# Antibody Fv design against a Bifidobacterium single-stranded DNA-binding protein

Target, single-stranded DNA-binding protein from Bifidobacterium: MKNTVWLHGTLAQDPRYAGAGAMRVATLSVSVPYPDGQEREPVPVQARARHCDYLQREQPLKGDEIMLRGRVGRSQNGESVVIASAIALHPSTEQRRES

Starting Fv, with heavy chain (HC) and light chain (LC) each numbered sequentially: VH: DVQLQESGPSLVKPSQTLSLTCSVTGDSGGLTFWSWIRKFPGNRLEYMGYVQDNGKTYYNPSLKSRISITRDTSKNQYYLDLNSVTTEDTATYYCANLSDFYWGQGTLVTVSA VL: DIVLTQSPATLSVTPGNSVSLSCRASQSILRYLHWYQQKSHESPRLLIKYANQLQSGIPSRFSGSGSGTDFTLSINSVETEDFGMYFCQQSYDLPVTFGGGTKLEIK

Co-folded model of the target and the binder:
């Protein structure tokens, strides 16, 4: 069975950061536009370890565009989340955050 | 808002177990790491460990098998047990959520005969 | 364990002047460095998180900079309420560790 998710959307809120060491994690809420126009709950996403580090460096905020690949997994609380394996932010976000 | 408050004895005898409770009010939501930290005389801070809502723990190796951190989500509390205390365990003990940077007020525990 | 070394141990300043407090890590901690103020008999108060992010409600005269091993807390135009202890804390690796502190005294 395949367990691969691709998301392209915007951050519904500022990322939340938690943990330390191997358990360092960024929790994201990603709004994904749907073709049917219906509002959907944002997708919960975790970025762990080096992906958390990437987000901490780039410091994205609510509304920023994000693309990611990941898998469906479980949070430390046992809830279903997408665990990111690759993340890309819009180039203007990276340029803005460096200033 | 989340508020943390430590409670427990202020005096413990050597060789006994130091037991503290952290009461949490307000809802932190989701992913949380509930920690204990202590400050010794002379202002040195030591991280003791954490418990997660799912019961998983981390303990500072400096405390080895003396420490236990547990939680009761139905009461919104978590607990510190530190076994076999000595006078070197005299400190101000804080409960904290270092993910969202919430700290309790701190409680001074003196270990004395 | 990652050691955080704060300097100076004590810093005396006349209100209105600016100061910088140093925190150095024994290995790279990227930007996982946080600054606290702690006054006598109070819990730590977060000032700066993740090296340079000012906490909500903290005056803009506080700022943080640095990454890797060298970090600085800057206070522009120190006010009398700023006296107290300042600690850095890293969350890059377990166990979480704290610096030894810098005491800021108003001259």
């Amino acid at each position: 069975m395949k367990n691969t998710v691709w998301l392209h959307g915007t951050l519904a809120q500022d990322p939340r950061y938690a943990g330390a060491g191997a358990m360092r994690v960024a929790t994201l809420s990603v709004s994904v536009p749907y073709p049917d126009g219906q509002e959907r709950e944002p997708v919960p996403v975790q970025a762990r370890a080096r992906h958390c580090d990437y987000l901490q460096r780039e410091q994205p905020l609510k509304g920023d565009e994000i693309m990611l690949r990941g898998r469906v997994g479980r949070s430390q609380n046992g809830e279903s989340v997408v665990i990111a394996s690759a993340i890309a932010l819009h180039p203007s976000t990276e340029q803005r955050r460096e200033s | 808002d989340v508020q943390l408050q430590e409670s427990g004895p202020s005096l413990v005898k050597p060789s006994q177990t130091l037991s503290l409770t952290c009461s949490v009010t307000g809802d932190s939501g989701g992913l949380t790491f509930w920690s204990w930290i202590r400050k010794f005389p002379g202002n040195r801070l030591e991280y003791m460990g954490y418990v997660q809502d799912n019961g998983k723990t981390y303990y500072n190796p400096s405390l080895k098998s003396r420490i236990s951190i547990t939680r009761d989500t139905s009461k919104n509390q978590y607990y510190l047990d530190l076994n076999s205390v000595t006078t070197e365990d005299t400190a101000t003990y804080y409960c904290a959520n270092l993910s969202d940077f919430y700290w309790g007020q701190g409680t001074l525990v003196t270990v004395s005969a | 364990d990652i050691v955080l070394t704060q300097s100076p141990a004590t810093l005396s300043v006349t209100p209105g002047n600016s100061v910088s407090l140093s925190c150095r890590a024994s290995q790279s901690i990227l930007r996982y460095l946080h600054w606290y103020q702690q006054k006598s008999h109070e819990s730590p108060r977060l000032l700066i998180k993740y090296a340079n992010q000012l906490q909500s409600g903290i005056p803009s005269r506080f700022s943080g900079s640095g990454s890797g091993t060298d970090f600085t807390l800057s206070i522009n135009s120190v006010e009398t309420e700023d006296f107290g202890m300042y600690f850095c804390q890293q969350s890059y690796d377990l166990p979480v560790t704290f610096g030894g502190g810098t005491k800021l005294e108003i001259k």

All structures, and all gains, losses and neutral effects, are computed rather than measured.

## Round 1

Introducing valine in place of HC Leu31 and tryptophan in place of HC Asp53 is predicted to leave binding about the same. HC Val31 gives up the leucine's contact with target Gln76. HC Trp53, where aspartate only grazed target Asn77, lies against Gln76 through Gly78 and hydrogen-bonds to the Gln76 backbone. Losses elsewhere, including the salt bridge from HC Asp100 to target Arg16, may offset this. The starting design remains the running best.

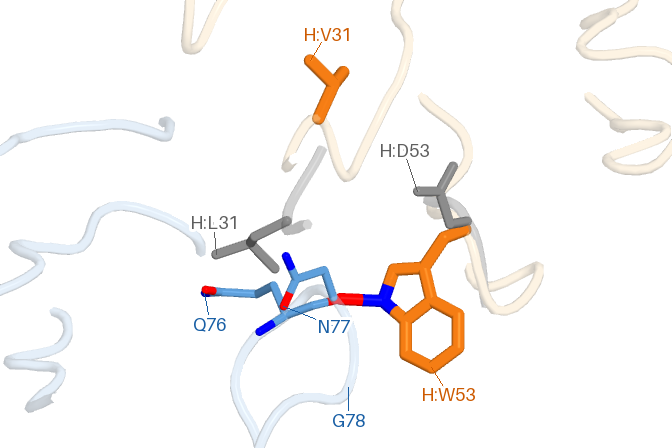
HC Val31 and Trp53 near target Gln76, Asn77 and Gly78, with old side chains gray, new ones orange and target residues blue. Dashes in these pictures mark polar contacts in a single prediction; a bond that most other predictions lack is treated as absent in the text.

## Round 2

Aspartate in place of LC Arg31 and threonine in place of LC Tyr92 are evaluated together, and the predicted effect is strongly unfavorable. LC Arg31 sits at the fringe of target Gln56, Arg57 and Gln59, while LC Tyr92 pairs backbones with target Gly21. The variant cannot be placed reliably, so the contacts cannot say whether the charge reversal or the lost ring matters.

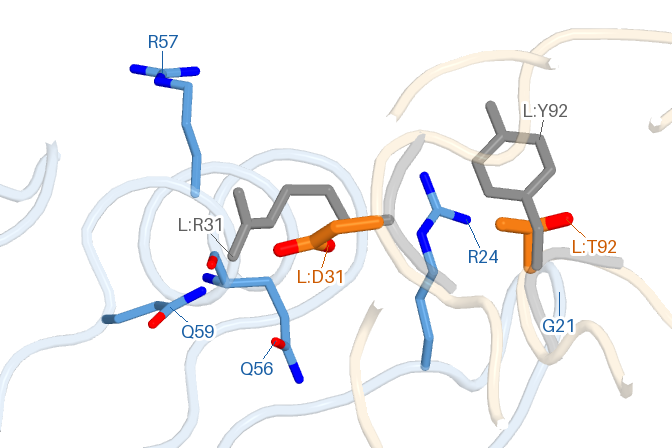
LC Asp31 and Thr92 laid onto the earlier pose, near target Gly21, Arg24, Gln56, Arg57 and Gln59.

## Round 3

The variant with leucine in place of HC Gly30 and glutamine in place of HC Leu31 is predicted to bind about as well as the running best. Position 30 loses its backbone hydrogen bond to target Asn77, while HC Gln31 rests on target Gln76 as leucine did. That contact apparently needs no purely hydrophobic partner. Neither substitution is kept.

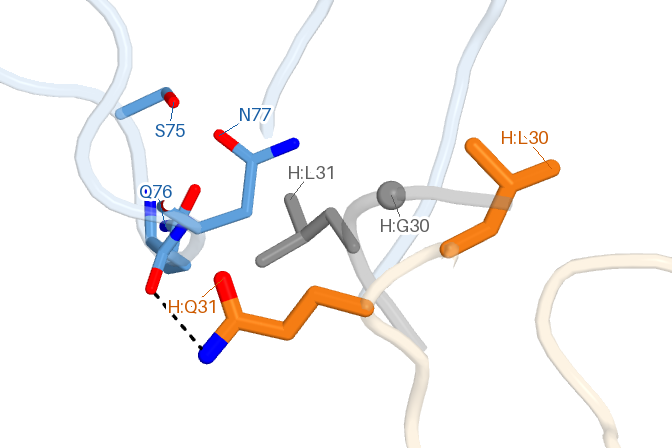
HC Leu30 and Gln31 near target Ser75, Gln76 and Asn77.

## Round 4

Introducing arginine in place of LC Leu30 and leucine in place of LC Arg31 is expected to lower binding sharply. LC Leu30 packs against target Asp53, which might seem to invite a positive charge, but target Arg57 lies on the same helix. No dependable pose emerges, so repulsion remains a guess.

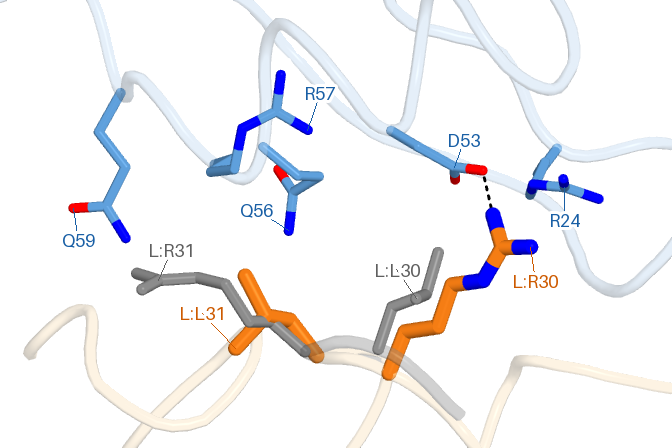
LC Arg30 and Leu31 near target Arg24, Asp53, Gln56, Arg57 and Gln59.

## Round 5

Asparagine in place of LC Asp93 and serine in place of LC Leu94 are assessed together, and the computed verdict is strongly unfavorable. LC Asp93 only skims target Gly21, whereas LC Leu94 covers target Ala20. Small, polar serine may be a poor partner for that methyl group, though the variant gives no reliable pose to check.

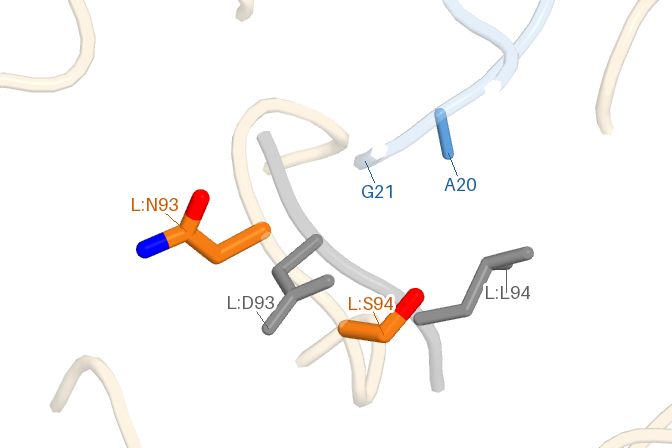
LC Asn93 and Ser94 near target Ala20 and Gly21.

## Round 6

With asparagine in place of HC Gly30 and phenylalanine in place of LC Tyr50, the variant is modelled as roughly equivalent to the running best. HC Asn30 loses the backbone bond to target Asn77. LC Phe50 retains the packing on target Tyr17 and Gln56, suggesting that the ring matters more than the hydroxyl. The starting design stays.

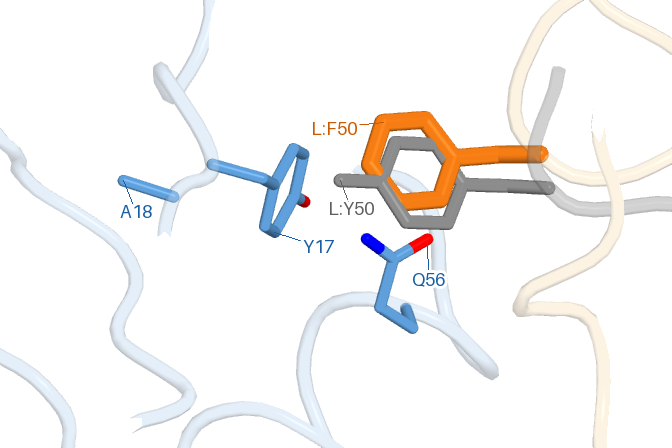
LC Phe50 near target Tyr17, Ala18 and Gln56.

## Round 7

Introducing glutamate in place of HC Leu31 and arginine in place of LC Ser91 is predicted to raise binding. HC Glu31 keeps the packing on target Gln76 and adds hydrogen bonds to target Gln46 and the Gln76 backbone, while its own backbone bonds to target Arg16. HC Thr32 also picks up Arg16.

LC Ser91 only brushed the target's Gly19 to Gly21 loop. The longer arginine lies against target Ala18 and bonds to the Tyr17 and Gly19 backbones, whose carbonyls suit its hydrogen-bond donors. Either substitution could drive the gain, and both enter the running best.

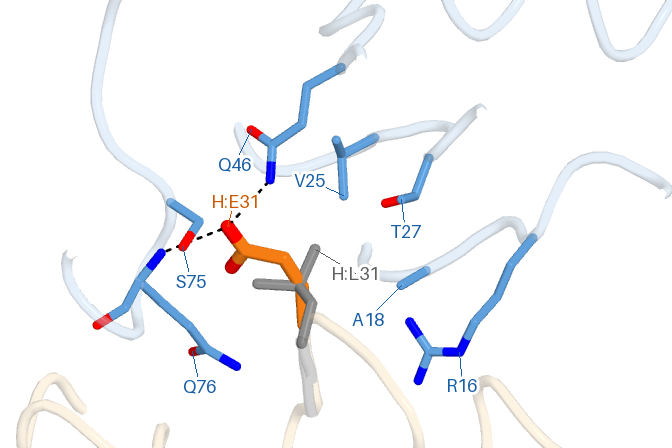
HC Glu31 near target Arg16, Val25, Gln46 and Gln76.

## Round 8

Aspartate in place of both HC Glu31 and HC Ser99, with lysine in place of LC Tyr50, receives a strongly unfavorable prediction. The shorter acid at HC 31 may not span target Gln46 and Gln76, and lysine removes the ring that meets target Tyr17. HC Ser99 had contacted target Ala18. With no trustworthy pose, the causes cannot be separated.

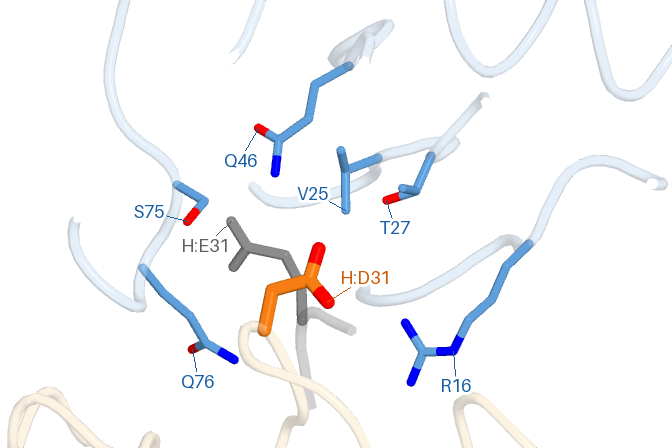
HC Asp31 laid onto the earlier pose, near target Arg16, Gln46 and Gln76.

## Round 9

The variant with threonine in place of LC Tyr32, lysine in place of LC Tyr50 and arginine in place of LC Tyr92 is predicted to bind far more weakly than the running best. These tyrosines together cover target Tyr17, Arg24 and Gln56, and LC Tyr32 hydrogen-bonds to target Asp53. Removing three rings plausibly strips away much of the light chain's packing, but the resulting pose is too uncertain to confirm it.

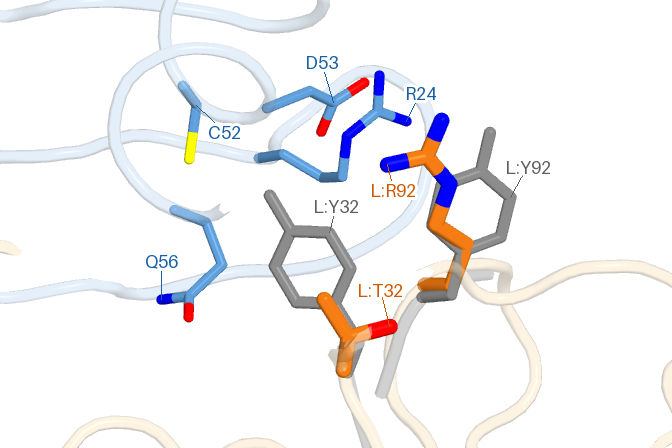
LC Thr32 and Arg92 laid onto the earlier pose, near target Arg24, Cys52, Asp53 and Gln56.

## Round 10

Introducing phenylalanine in place of HC Glu31 and glutamate in place of HC Ser99 is expected to raise binding. HC Phe31 trades the bonds to target Gln46 and Gln76 for packing across target Ala18, Met23, Val25 and Gln76, a largely nonpolar patch suited to a ring. Its backbone still holds target Arg16. HC Glu99 keeps serine's contact with Ala18 and restores a bond to the target Gly19 backbone seen in the starting design. Both are carried forward.

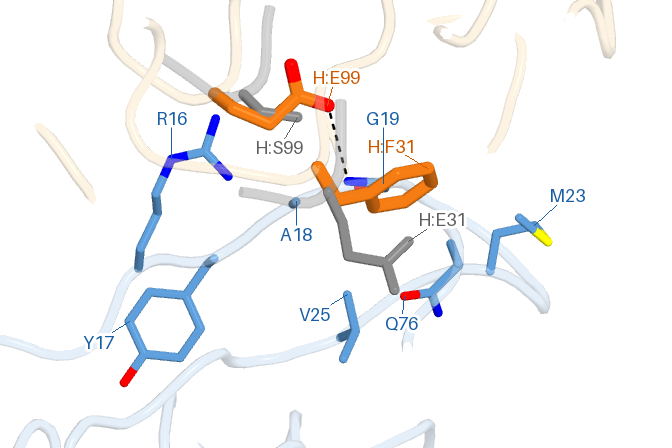
HC Phe31 and Glu99 near target Arg16, Ala18, Gly19, Met23, Val25 and Gln76.

## Round 11

Glutamate in place of HC Phe31, glutamine in place of HC Asp53 and isoleucine in place of LC Leu30 are evaluated together, and the prediction is favorable. HC Glu31 recovers its bonds to target Gln46 and Gln76. LC Ile30 extends leucine's packing on target Asp53 to Arg57, and LC Tyr32 gains target Cys52. HC Gln53, like aspartate, hardly reaches target Asn77. All three join the running best, although the combined result does not establish that glutamate beats phenylalanine.

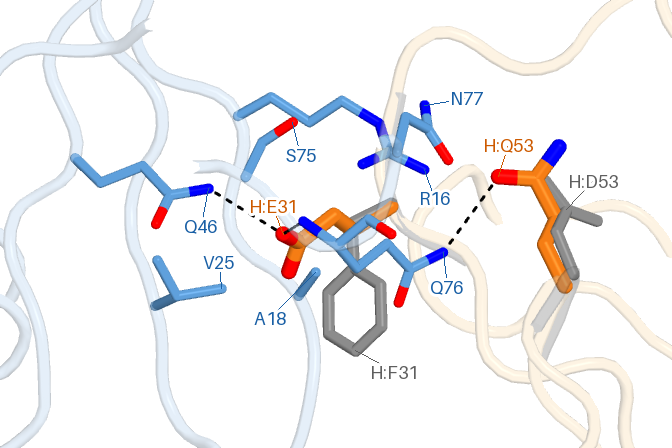
HC Glu31 and Gln53 near target Arg16, Gln46, Gln76 and Asn77.

## Round 12

With asparagine in place of both LC Arg31 and LC Asp93, the variant is a weaker predicted binder than the running best. LC Asn31 exchanges packing on target Gln59 for packing and a hydrogen bond at target Gln56. LC Asn93 gains a bond to the target Gly21 backbone, which aspartate only grazed. These added bonds do not explain the decline, and the variant is dropped.

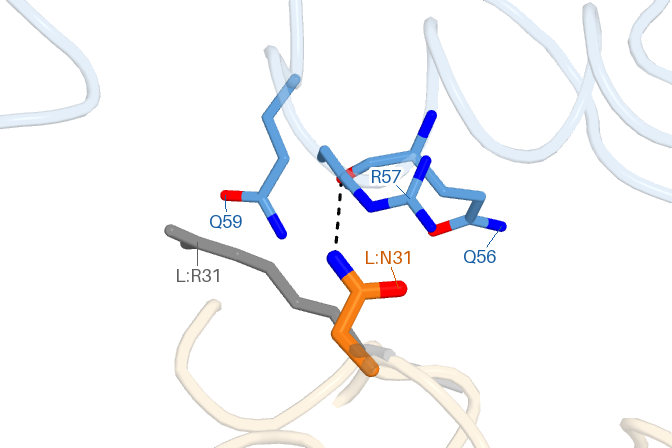
LC Asn31 near target Gln56, Arg57 and Gln59.

## Round 13

Introducing alanine in place of HC Thr32, proline in place of HC Phe33 and arginine in place of HC Glu99 is predicted to lower binding greatly. Alanine loses threonine's bond to target Arg16, and proline loses the ring's packing on target Ala18, Gly19 and Met23. HC Arg99 still touches Ala18 but no longer bonds to Gly19. HC Glu31 and LC Arg91 also shed contacts, suggesting that the center of the interface loosens.

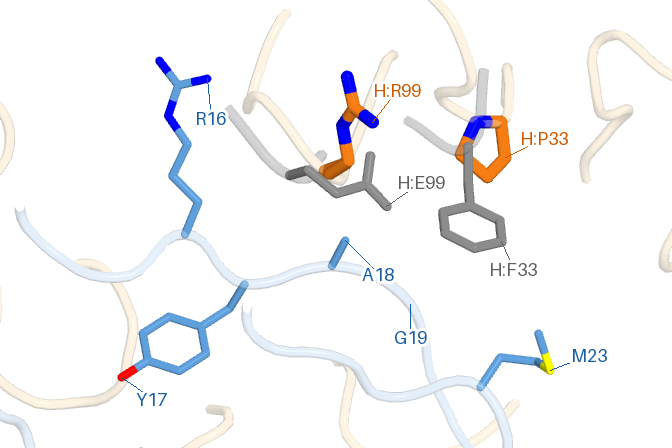
HC Pro33 and Arg99 near target Arg16, Ala18, Gly19 and Met23.

## Round 14

Phenylalanine in place of HC Gly29, tyrosine in place of HC Gly30 and glutamate in place of LC Ile30 are tested together, and the computed effect is strongly unfavorable. Both glycines had only skirted target Arg16. HC Phe29 makes little contact, while HC Tyr30 packs against Arg16 and bonds to target Gln13. LC Glu30 forms a salt bridge with target Arg57 but sits close to the like charge of target Asp53. That repulsion, or strain from replacing two flexible glycines, may outweigh the additions.

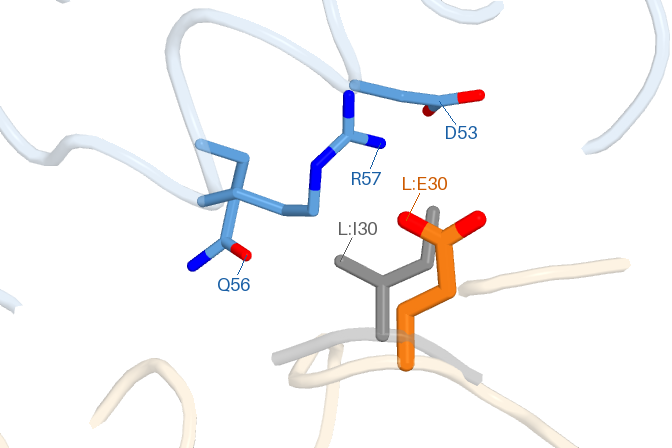
LC Glu30 near target Asp53, Gln56 and Arg57.

## Round 15

The variant with tyrosine in place of HC Glu31, phenylalanine in place of HC Glu99 and alanine in place of LC Tyr92 is expected to bind more weakly than the running best. HC Tyr31 packs against target Val25 and Gln76 but lacks glutamate's side-chain bonds, and HC Thr32 releases target Arg16. HC Phe99 touches target Ala18 and Gly19 without a hydrogen bond. LC Ala92 preserves the backbone pairing with target Gly21 but loses target Arg24. The new packing apparently does not repay these losses.

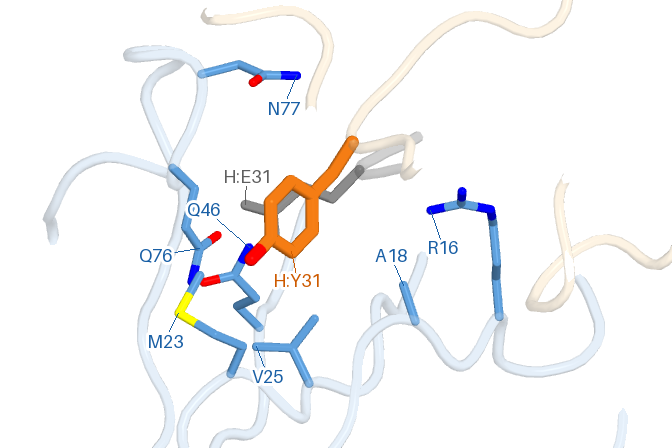
HC Tyr31 near target Arg16, Val25, Gln46 and Gln76.

## Round 16

Introducing isoleucine in place of HC Gly30, tyrosine in place of HC Gln53 and serine in place of HC Glu99 is predicted to lower binding. HC Ile30 gains packing on target Asn77, HC Tyr53 finds no steady partner, and HC Ser99 reproduces glutamate's contacts with target Ala18 and Gly19. Both HC Glu31 and HC Thr32 lose their bonds to target Arg16, which may account for the decline.

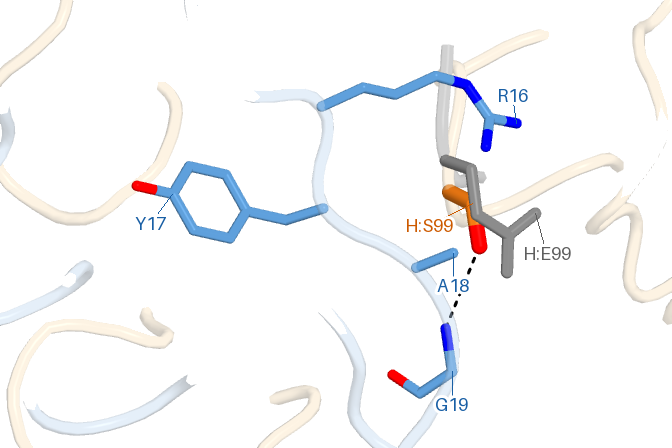
HC Ser99 near target Arg16, Tyr17, Ala18 and Gly19.

## The final design and the target's preferences

The best design comes from round 11. It differs from the start by HC Glu31, Gln53 and Glu99 and LC Ile30 and Arg91, and is predicted to bind far better, with a confidently modelled interface.

Final sequence: VH: DVQLQESGPSLVKPSQTLSLTCSVTGDSGGETFWSWIRKFPGNRLEYMGYVQQNGKTYYNPSLKSRISITRDTSKNQYYLDLNSVTTEDTATYYCANLEDFYWGQGTLVTVSA VL: DIVLTQSPATLSVTPGNSVSLSCRASQSIIRYLHWYQQKSHESPRLLIKYANQLQSGIPSRFSGSGSGTDFTLSINSVETEDFGMYFCQQRYDLPVTFGGGTKLEIK

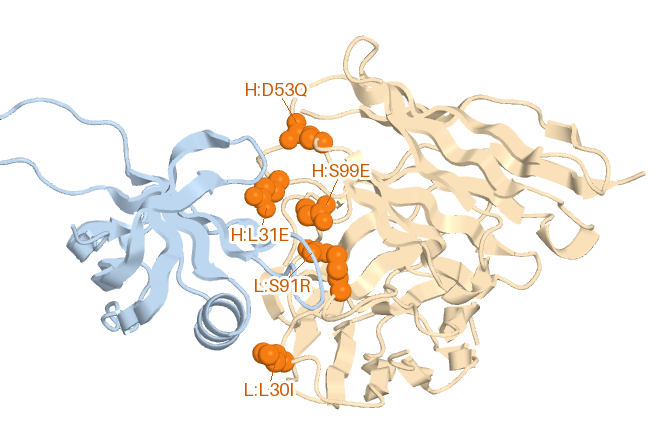
The final complex, with the target pale blue, the binder pale orange and side chains that differ from the start as orange spheres.

The predictions favor close engagement of the target from Arg16 to Gly21, though no round isolates a single substitution. Target Arg16 takes hydrogen bonds from HC Thr32 and the HC 31 backbone, plus a salt bridge from HC Asp100. The neighboring target backbone suits a long donor at LC 91 and a polar partner, glutamate or serine, at HC 99. HC Phe33 and LC Leu94 supply hydrophobic cover for target Ala18, Met23 and Ala20. At HC 31, both glutamate reaching target Gln46 and phenylalanine covering target Met23 and Val25 appear in improved designs.

On the target's Cys52 to Gln59 side, the predictions favor an aliphatic residue at LC 30, arginine at LC 31, tyrosine at LC 32 and an aromatic ring at LC 50, with LC Tyr92 covering nearby target Arg24. They argue against either charge at LC 30, removing the interface's aromatic rings, and HC loop changes that cost the hydrogen bonds to target Arg16.